# Minibinder design against a Mycolicibacterium GIY-YIG nuclease family protein

The target is a GIY-YIG nuclease family protein from Mycolicibacterium.

Target sequence: MKWEQFTTLEAAAKFAPTSPGVYAIGTVSRLHGLPISTSWAYIGMAKNLRQRIAQHLPNSEFNKMLRAWIHANHAVVEIWTKKLTSADEADALETLMIGELNPIFNTMKRTNLGKKDDNEQS

Starting binder sequence: MKVFEGLTPEQKKTLKKMVELIINNPDGYQEDLRDLFDDDPEANEAFPQSVASEIADQLTDKYSLKELRALYKKYFEN

Co-folded model of the target and the binder:
Amino acid sequence: MKWEQFTTLEAAAKFAPTSPGVYAIGTVSRLHGLPISTSWAYIGMAKNLRQRIAQHLPNSEFNKMLRAWIHANHAVVEIWTKKLTSADEADALETLMIGELNPIFNTMKRTNLGKKDDNEQS
Amino acid sequence: MKVFEGLTPEQKKTLKKMVELIINNPDGYQEDLRDLFDDDPEANEAFPQSVASEIADQLTDKYSLKELRALYKKYFEN
Repeated sequence: MKWEQFTTLEAAAKFAPTSPGVYAIGTVSRLHGLPISTSWAYIGMAKNLRQRIAQHLPNSEFNKMLRAWIHANHAVVEIWTKKLTSADEADALETLMIGELNPIFNTMKRTNLGKKDDNEQS
Repeated sequence: MKVFEGLTPEQKKTLKKMVELIINNPDGYQEDLRDLFDDDPEANEAFPQSVASEIADQLTDKYSLKELRALYKKYFEN
């Protein structure tokens, strides 16, 4: 299944699939229509994408920092959704993408950045 | 304490769940709250999500984790 773009959070909350899937909230810089950089604020999964994305509307969002970010960036935010066939598939993809992209406001499912302490002697 | 007082039984039940989620996962409770309000119709009836969002803000702004545990014991345990 392909990624589908919404240009407002309100549109995504209204028209995203009601299926399982993964979504990403962020911004994409473009030069003459060509994407040249991205900044991903948040990556999530849901059993029902539409229902979960509605929770990110500014009046409903539980994370104060993400709420403030969404409010400040409302004119340029993009929401991308990937419809999947099961919640388990969505959870797996979410875990992979959080680890790869390290979104600004995700606090869980991050790649372990620490290295083992090589100080093994007493 | 006004957040913890004057509640219907359903509101008290939902507030108890919200406080439990915050206490038990202070670094990731927001996702647990999203799951609660997605999965539990009684939670949605108890609080509109905008009210729930404001309640969560007040709980985390006004109280340390230690204080929140004390309030939990006071209001939800015998």

All structures and binding outcomes described here are computed predictions rather than measurements.

Trial 1. The likely effect of F37K is that binding gets much weaker than in the reference (the best design so far, here the starting binder). Phe37, in the binder's second helix, rests against the target's Phe62. With lysine in its place, the binder cannot be positioned reliably on the target. Trading an aromatic ring for a flexible, charged side chain probably spoils the hydrophobic cover around Phe62. The reference stays as it is.

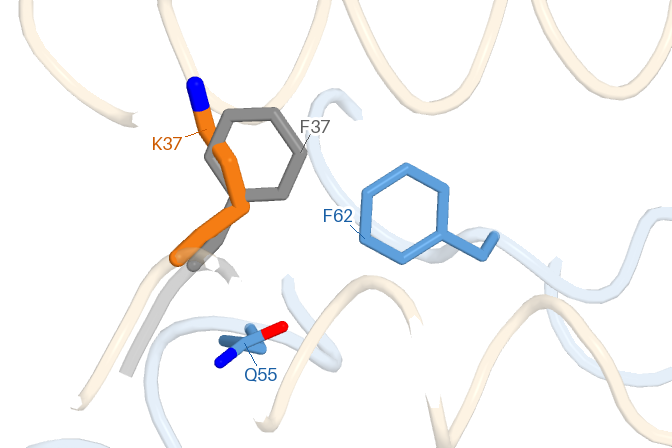
F37K with the variant laid onto the earlier design's pose, showing the old side chain in gray, the new one in orange and the target's Gln55 and Phe62 in blue. Each close-up shows one of several predicted models, with close polar atoms joined by dashes; the text counts only contacts that most of the models share.

Trial 2. The short version for E31N: likely much worse binding. Glu31, also in the binder's second helix, hydrogen-bonds to the target's Tyr42 and forms a salt bridge with Arg52, although it lies near the like-charged Glu94. Asn31 makes neither bond and only grazes the target's Asn59 and Ser60 as the binder settles in a different position. The binder's Asp38 also loses its hydrogen bond to Gln51, and its Ser53 lets go of Ser60 and the Glu61 backbone. Asparagine seems to lack the reach and charge to hold this site, and the mutation is dropped.

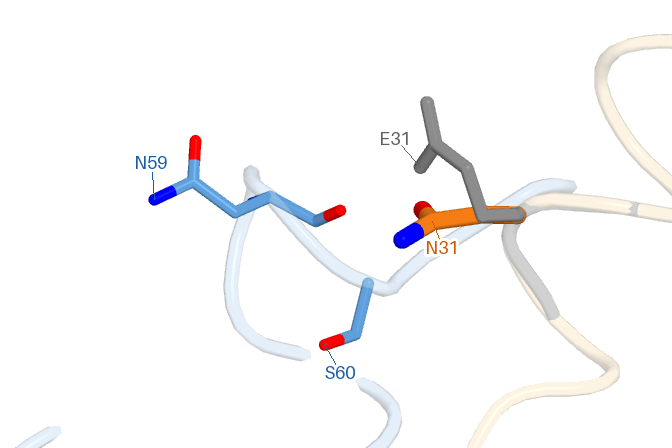
E31N with the old binder laid onto the new pose, beside the target's Asn59 and Ser60.

Trial 3. Introduced into the binder, Q30E gives a predicted affinity that is improved. Gln30, in the second helix, lies against the target's Phe62 and Asn63, and Glu30 keeps the same partners while the binder moves on the target. The two side chains are nearly identical in shape, so the mutation adds a negative charge without giving up packing. No new bond accounts for the gain. Q30E is carried forward in the new reference.

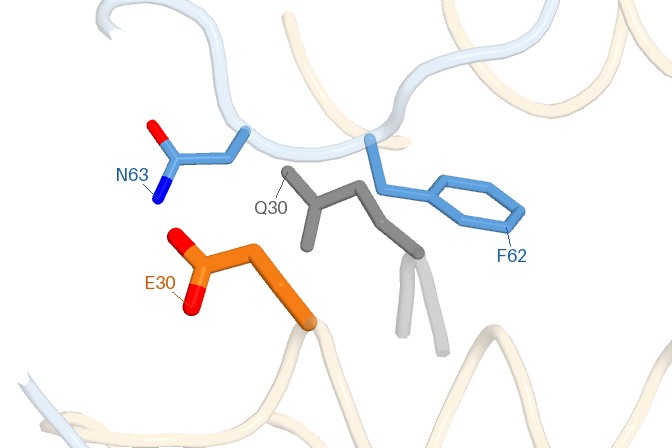
Q30E beside the target's Phe62 and Asn63.

Trial 4. Computed against the reference, Q49Y is strongly negative for binding. Gln49 sits in the binder's fourth helix and, in this reference, touches the target's Ser60. With tyrosine there, the prediction yields no dependable arrangement of the complex. A broad, rigid ring may not fit where a slender, flexible side chain does. Gln49 is retained.

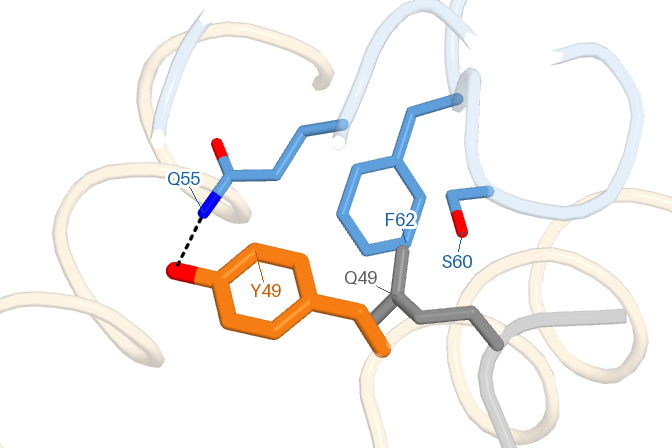
Q49Y beside the target's Gln55, Ser60 and Phe62.

Trial 5. Note: E31F is expected to weaken the complex with the target greatly. Phenylalanine can reproduce neither Glu31's hydrogen bond to the target's Tyr42 nor its salt bridge with Arg52, and the variant has no convincing binding mode. Hydrophobic bulk appears to be a poor substitute for a carboxylate at this polar site, even though it removes the charge near the target's Glu94. The reference is unchanged.

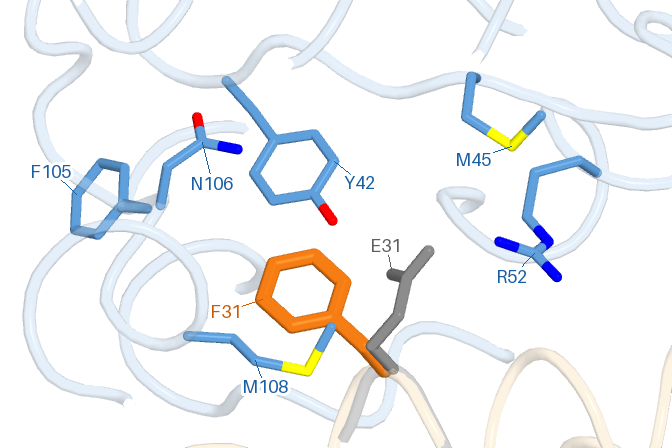
E31F with the variant laid onto the earlier design's pose, among the target's Tyr42, Met45, Arg52, Phe105, Asn106 and Met108.

Trial 6. The likely effect of E31V is that binding gets much weaker. Valine is short, branched and nonpolar, with nothing to offer the target's Tyr42 hydroxyl or Arg52 charge, and the binder's placement again becomes uncertain. An amide, an aromatic ring and a small aliphatic group all fare badly here, which suggests that the loss of the carboxylate is the common cause. Glu31 stays.

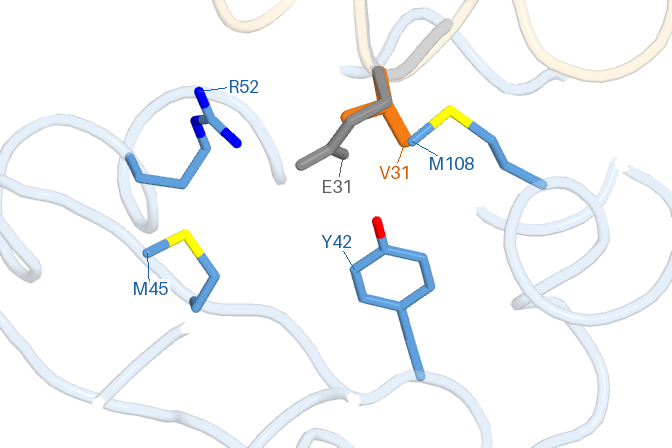
E31V with the variant laid onto the earlier design's pose, among the target's Tyr42, Met45, Arg52 and Met108.

Trial 7. The short version for N24K: likely no change in binding. Position 24 is in the binder's first helix, and neither asparagine nor lysine makes a lasting contact with the target. Elsewhere, the binder's Tyr29 gains a hydrogen bond to the target's Arg110, without apparent benefit. The added positive charge is presumably too peripheral to matter, and the mutation is not kept.

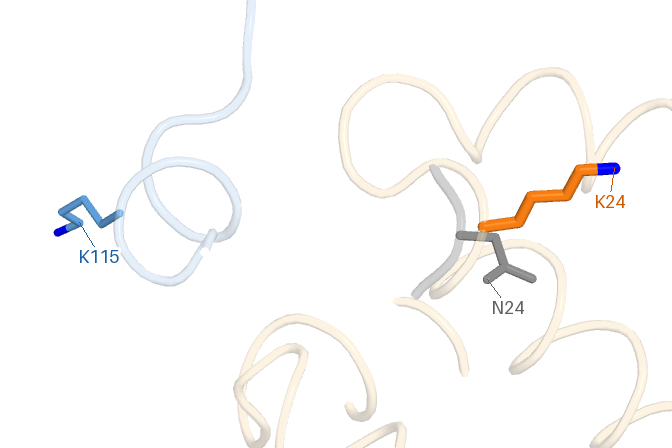
N24K shown with the target's Lys115.

Trial 8. Introduced into the binder, E30A gives a predicted affinity that is severely compromised. Glu30 lies along the target's Phe62 and Asn63, and once it is cut back to a methyl group, no reliable complex emerges. Alanine suits helices well, so the missing side chain is a likelier cause than a disrupted helix. Since uncharged glutamine supports a complex here, the loss of packing probably matters beyond the loss of charge. Glu30 remains in the reference.

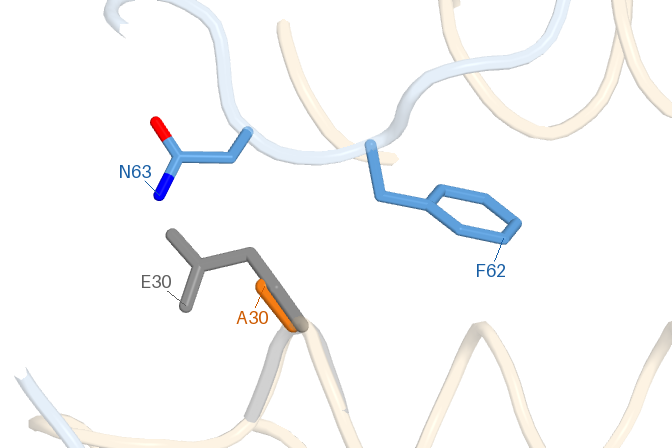
E30A with the variant laid onto the earlier design's pose, beside the target's Phe62 and Asn63.

Trial 9. Computed against the reference, R34Y is positive for binding. Arg34, in the binder's second helix, lies among the target's Arg52, Gln55, His56 and Phe62, with a hydrogen bond to Tyr42, a backbone hydrogen bond to Gln55 and a salt bridge with Glu61. Tyr34 keeps the packing and the backbone bond but gives up the bond to Tyr42. In place of the salt bridge, it both leans against Glu61 and hydrogen-bonds to it. Elsewhere, the binder's Thr60 gains a hydrogen bond to Lys64, while its Asp38 loses one to Gln51. The ring plausibly fills the site better, and it still satisfies Glu61 without bringing a positive charge next to Arg52. The reference now carries Q30E+R34Y.

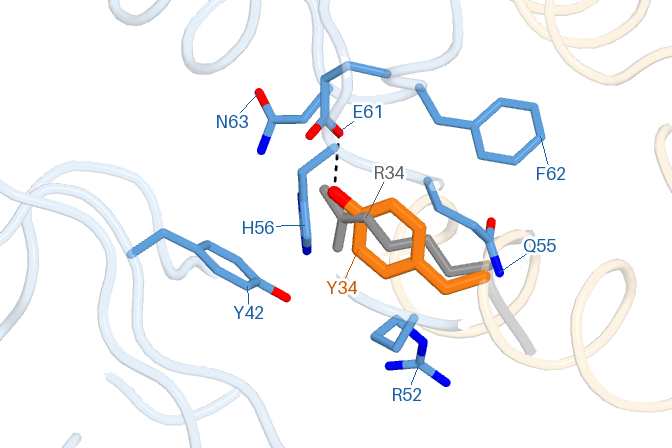
R34Y among the target's Tyr42, Arg52, Gln55, His56, Glu61, Phe62 and Asn63.

Trial 10. Note: R69K is expected to leave the complex with the target essentially unchanged. Position 69, in the binder's fifth helix, does not consistently engage the target with either side chain. A swap that preserves charge away from the interface has little obvious means of affecting it. The reference keeps Arg69.

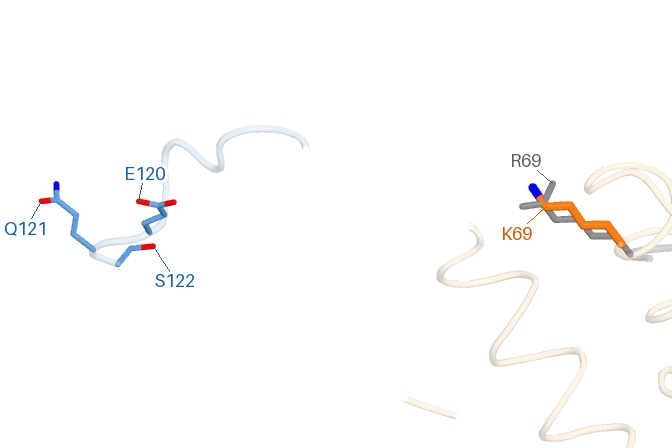
R69K shown with the target's Glu120, Gln121 and Ser122.

Trial 11. The likely effect of Y34F is that binding gets much weaker. Phe34 touches the same target residues as Tyr34 (Arg52, Gln55, His56, Glu61 and Phe62) and keeps the backbone bond to Gln55, but it cannot hydrogen-bond to Glu61. The binder changes position, its Thr60 loses the bond to Lys64, and its Asp38 regains the one to Gln51. Only the hydroxyl is removed, so this trial isolates that group's importance. A ring that covers the Glu61 carboxylate without bonding to it is probably costly. Tyr34 is retained.

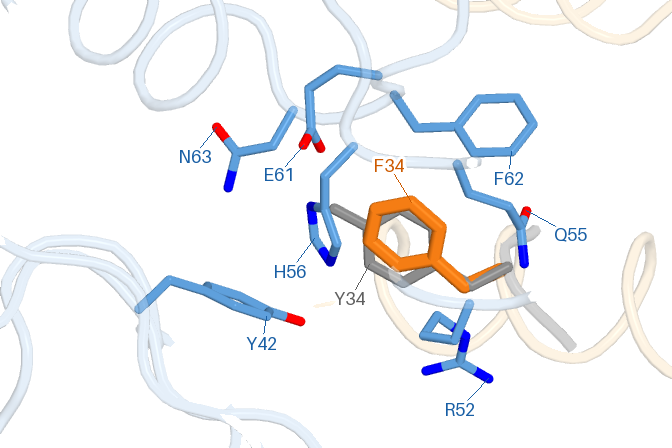
Y34F among the target's Tyr42, Arg52, Gln55, His56, Glu61, Phe62 and Asn63.

Trial 12. The short version for Y34E: likely much worse binding. Glu34 still touches the target's Arg52, Gln55 and Phe62, keeps the backbone bond and adds a salt bridge with Arg52. However, it loses contact with His56 and puts a negative charge near Glu61, where tyrosine makes a hydrogen bond. The binder sits differently, and its Glu31 loses the bond to Tyr42. New contacts from the binder's Asp38 to Gln51 and from its Thr60 to Leu113 and the Gly114 backbone do not compensate. The two residues that fare better here, arginine and tyrosine, can both donate a hydrogen bond to Glu61, which suggests that this is what the position needs. The mutation is dropped.

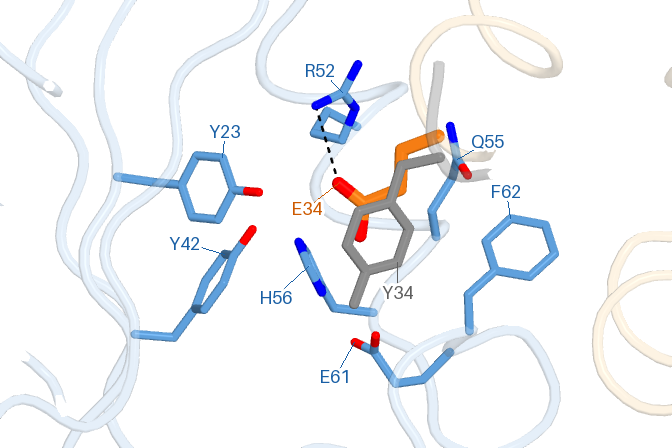
Y34E among the target's Tyr23, Tyr42, Arg52, Gln55, His56, Glu61 and Phe62.

Trial 13. Introduced into the binder, Q49M gives a predicted affinity that is conserved. In the current reference, Gln49 contacts the target's Gln55, Ser60 and Phe62 and hydrogen-bonds to Gln55 and the Ser60 backbone. Met49 keeps only the packing against Gln55 and Phe62. Either those hydrogen bonds contribute little or methionine's nonpolar surface offsets their loss. Taken with Q49Y, this suggests that a slim, flexible shape matters more here than polarity. The reference keeps Gln49.

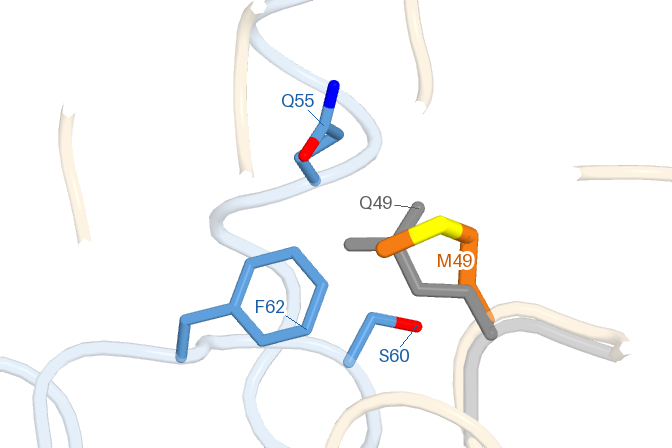
Q49M beside the target's Gln55, Ser60 and Phe62.

Trial 14. Computed against the reference, L65P is flat for binding. Neither leucine nor proline has a persistent target partner at this position in the binder's fifth helix. Proline often disrupts helices, but position 65 is near the start of this one, where it is usually easier to accommodate. The mutation is not carried forward.

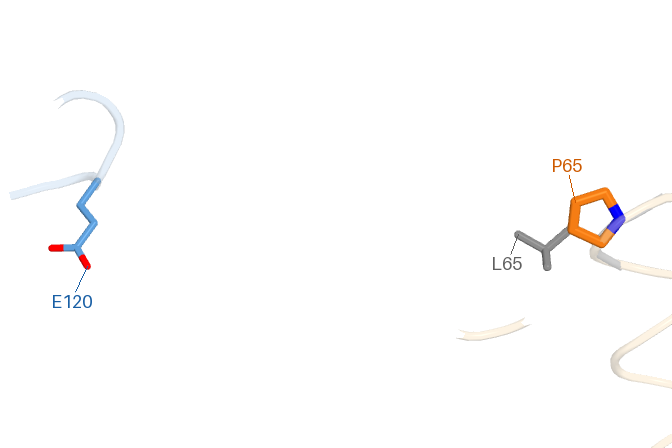
L65P shown with the target's Glu120.

Trial 15. Note: N25D is expected to leave the complex with the target about as strong as before. Position 25 is in a binder loop and stays largely clear of the target as either asparagine or aspartate. The binder does move, bringing its Thr60 and Leu65 against the target's Leu113, but these contacts appear to add little. The reference is unchanged.

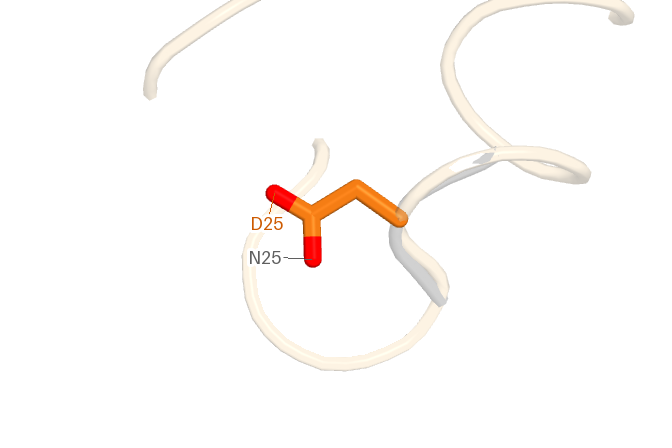
N25D with the old binder laid onto the new pose and no target residue close enough to be drawn.

Trial 16. The likely effect of A56Y is that binding gets much weaker. Ala56, in the binder's fourth helix, sits against the target's Phe62. Tyr56 also touches Phe62 and extends to Lys64, but the binder is displaced. The small methyl group probably lets the helix approach Phe62 closely, so a large ring may disturb the fit even as it adds contact. Ala56 stays.

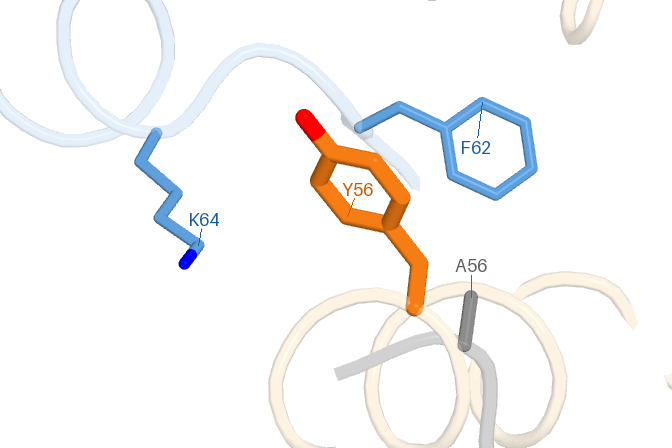
A56Y beside the target's Phe62 and Lys64.

Trial 17. The short version for E30R: likely worse binding. Glu30 touches the target's Phe62 and Asn63, whereas Arg30 reaches only Asn63, and the binder's Thr60 loses its hydrogen bond to Lys64. Lost packing against Phe62 is a plausible cause. The charge reversal may contribute too, given that glutamate outperforms glutamine here, although Glu30 shows no salt bridge. The mutation is not kept.

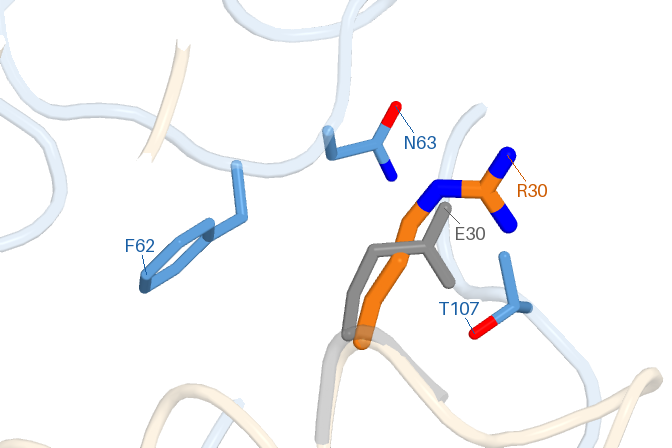
E30R beside the target's Phe62, Asn63 and Thr107.

Trial 18. Introduced into the binder, L33I gives a predicted affinity that is compromised. Leu33, in the second helix, rests against the target's Phe62, and so does Ile33, so the contacts do not explain the difference. Isoleucine branches closer to the backbone, which may suit the helix or the fit against the ring less well. Leu33 is retained.

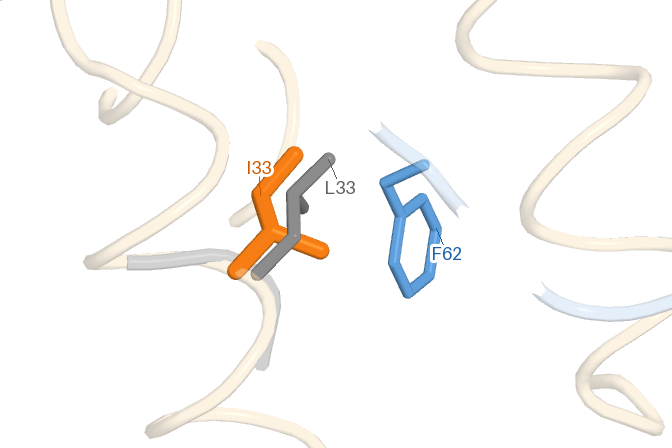
L33I beside the target's Phe62.

The best design overall is the starting binder with Q30E+R34Y. It is predicted to bind much more strongly than the start, and its interface is modelled with confidence.

Final binder sequence: MKVFEGLTPEQKKTLKKMVELIINNPDGYEEDLYDLFDDDPEANEAFPQSVASEIADQLTDKYSLKELRALYKKYFEN

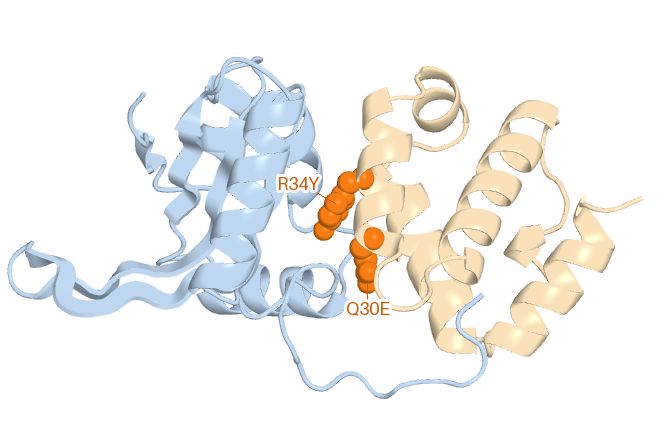
The whole final complex, with the target in pale blue, the binder in pale orange and the side chains that differ from the start as orange spheres.

The predictions favor a binder whose second and fourth helices close around the target's Phe62, using Glu30, Leu33, Tyr34, Phe37, Gln49, Ala52, Ser53 and Ala56. Among the side chains tried, the best are glutamate at binder position 30, leucine at 33, phenylalanine at 37, a small residue at 56, and a slender, flexible one such as glutamine or methionine at 49. Position 34 does best with tyrosine, which combines a ring for packing with a hydrogen-bond donor for the target's Glu61.

Around this core, the predictions favor keeping Glu31, which in the final complex hydrogen-bonds to the target's Tyr42 and touches Met108. Acidic binder residues also meet the target's basic ones: Asp35 and Asp38 pair with Arg52, Asp57 with Arg67, and Asp61 with Lys64. These aspartates are not mutated in any trial, so their individual value is unknown.

The changes to avoid, according to the predictions, are alanine or arginine at binder position 30, loss of the carboxylate at 31, isoleucine at 33, phenylalanine or glutamate at 34, lysine at 37, and a bulky ring at 49 or 56. The mutations tried at 24, 25, 65 and 69, outside the main interface, make little difference to predicted binding.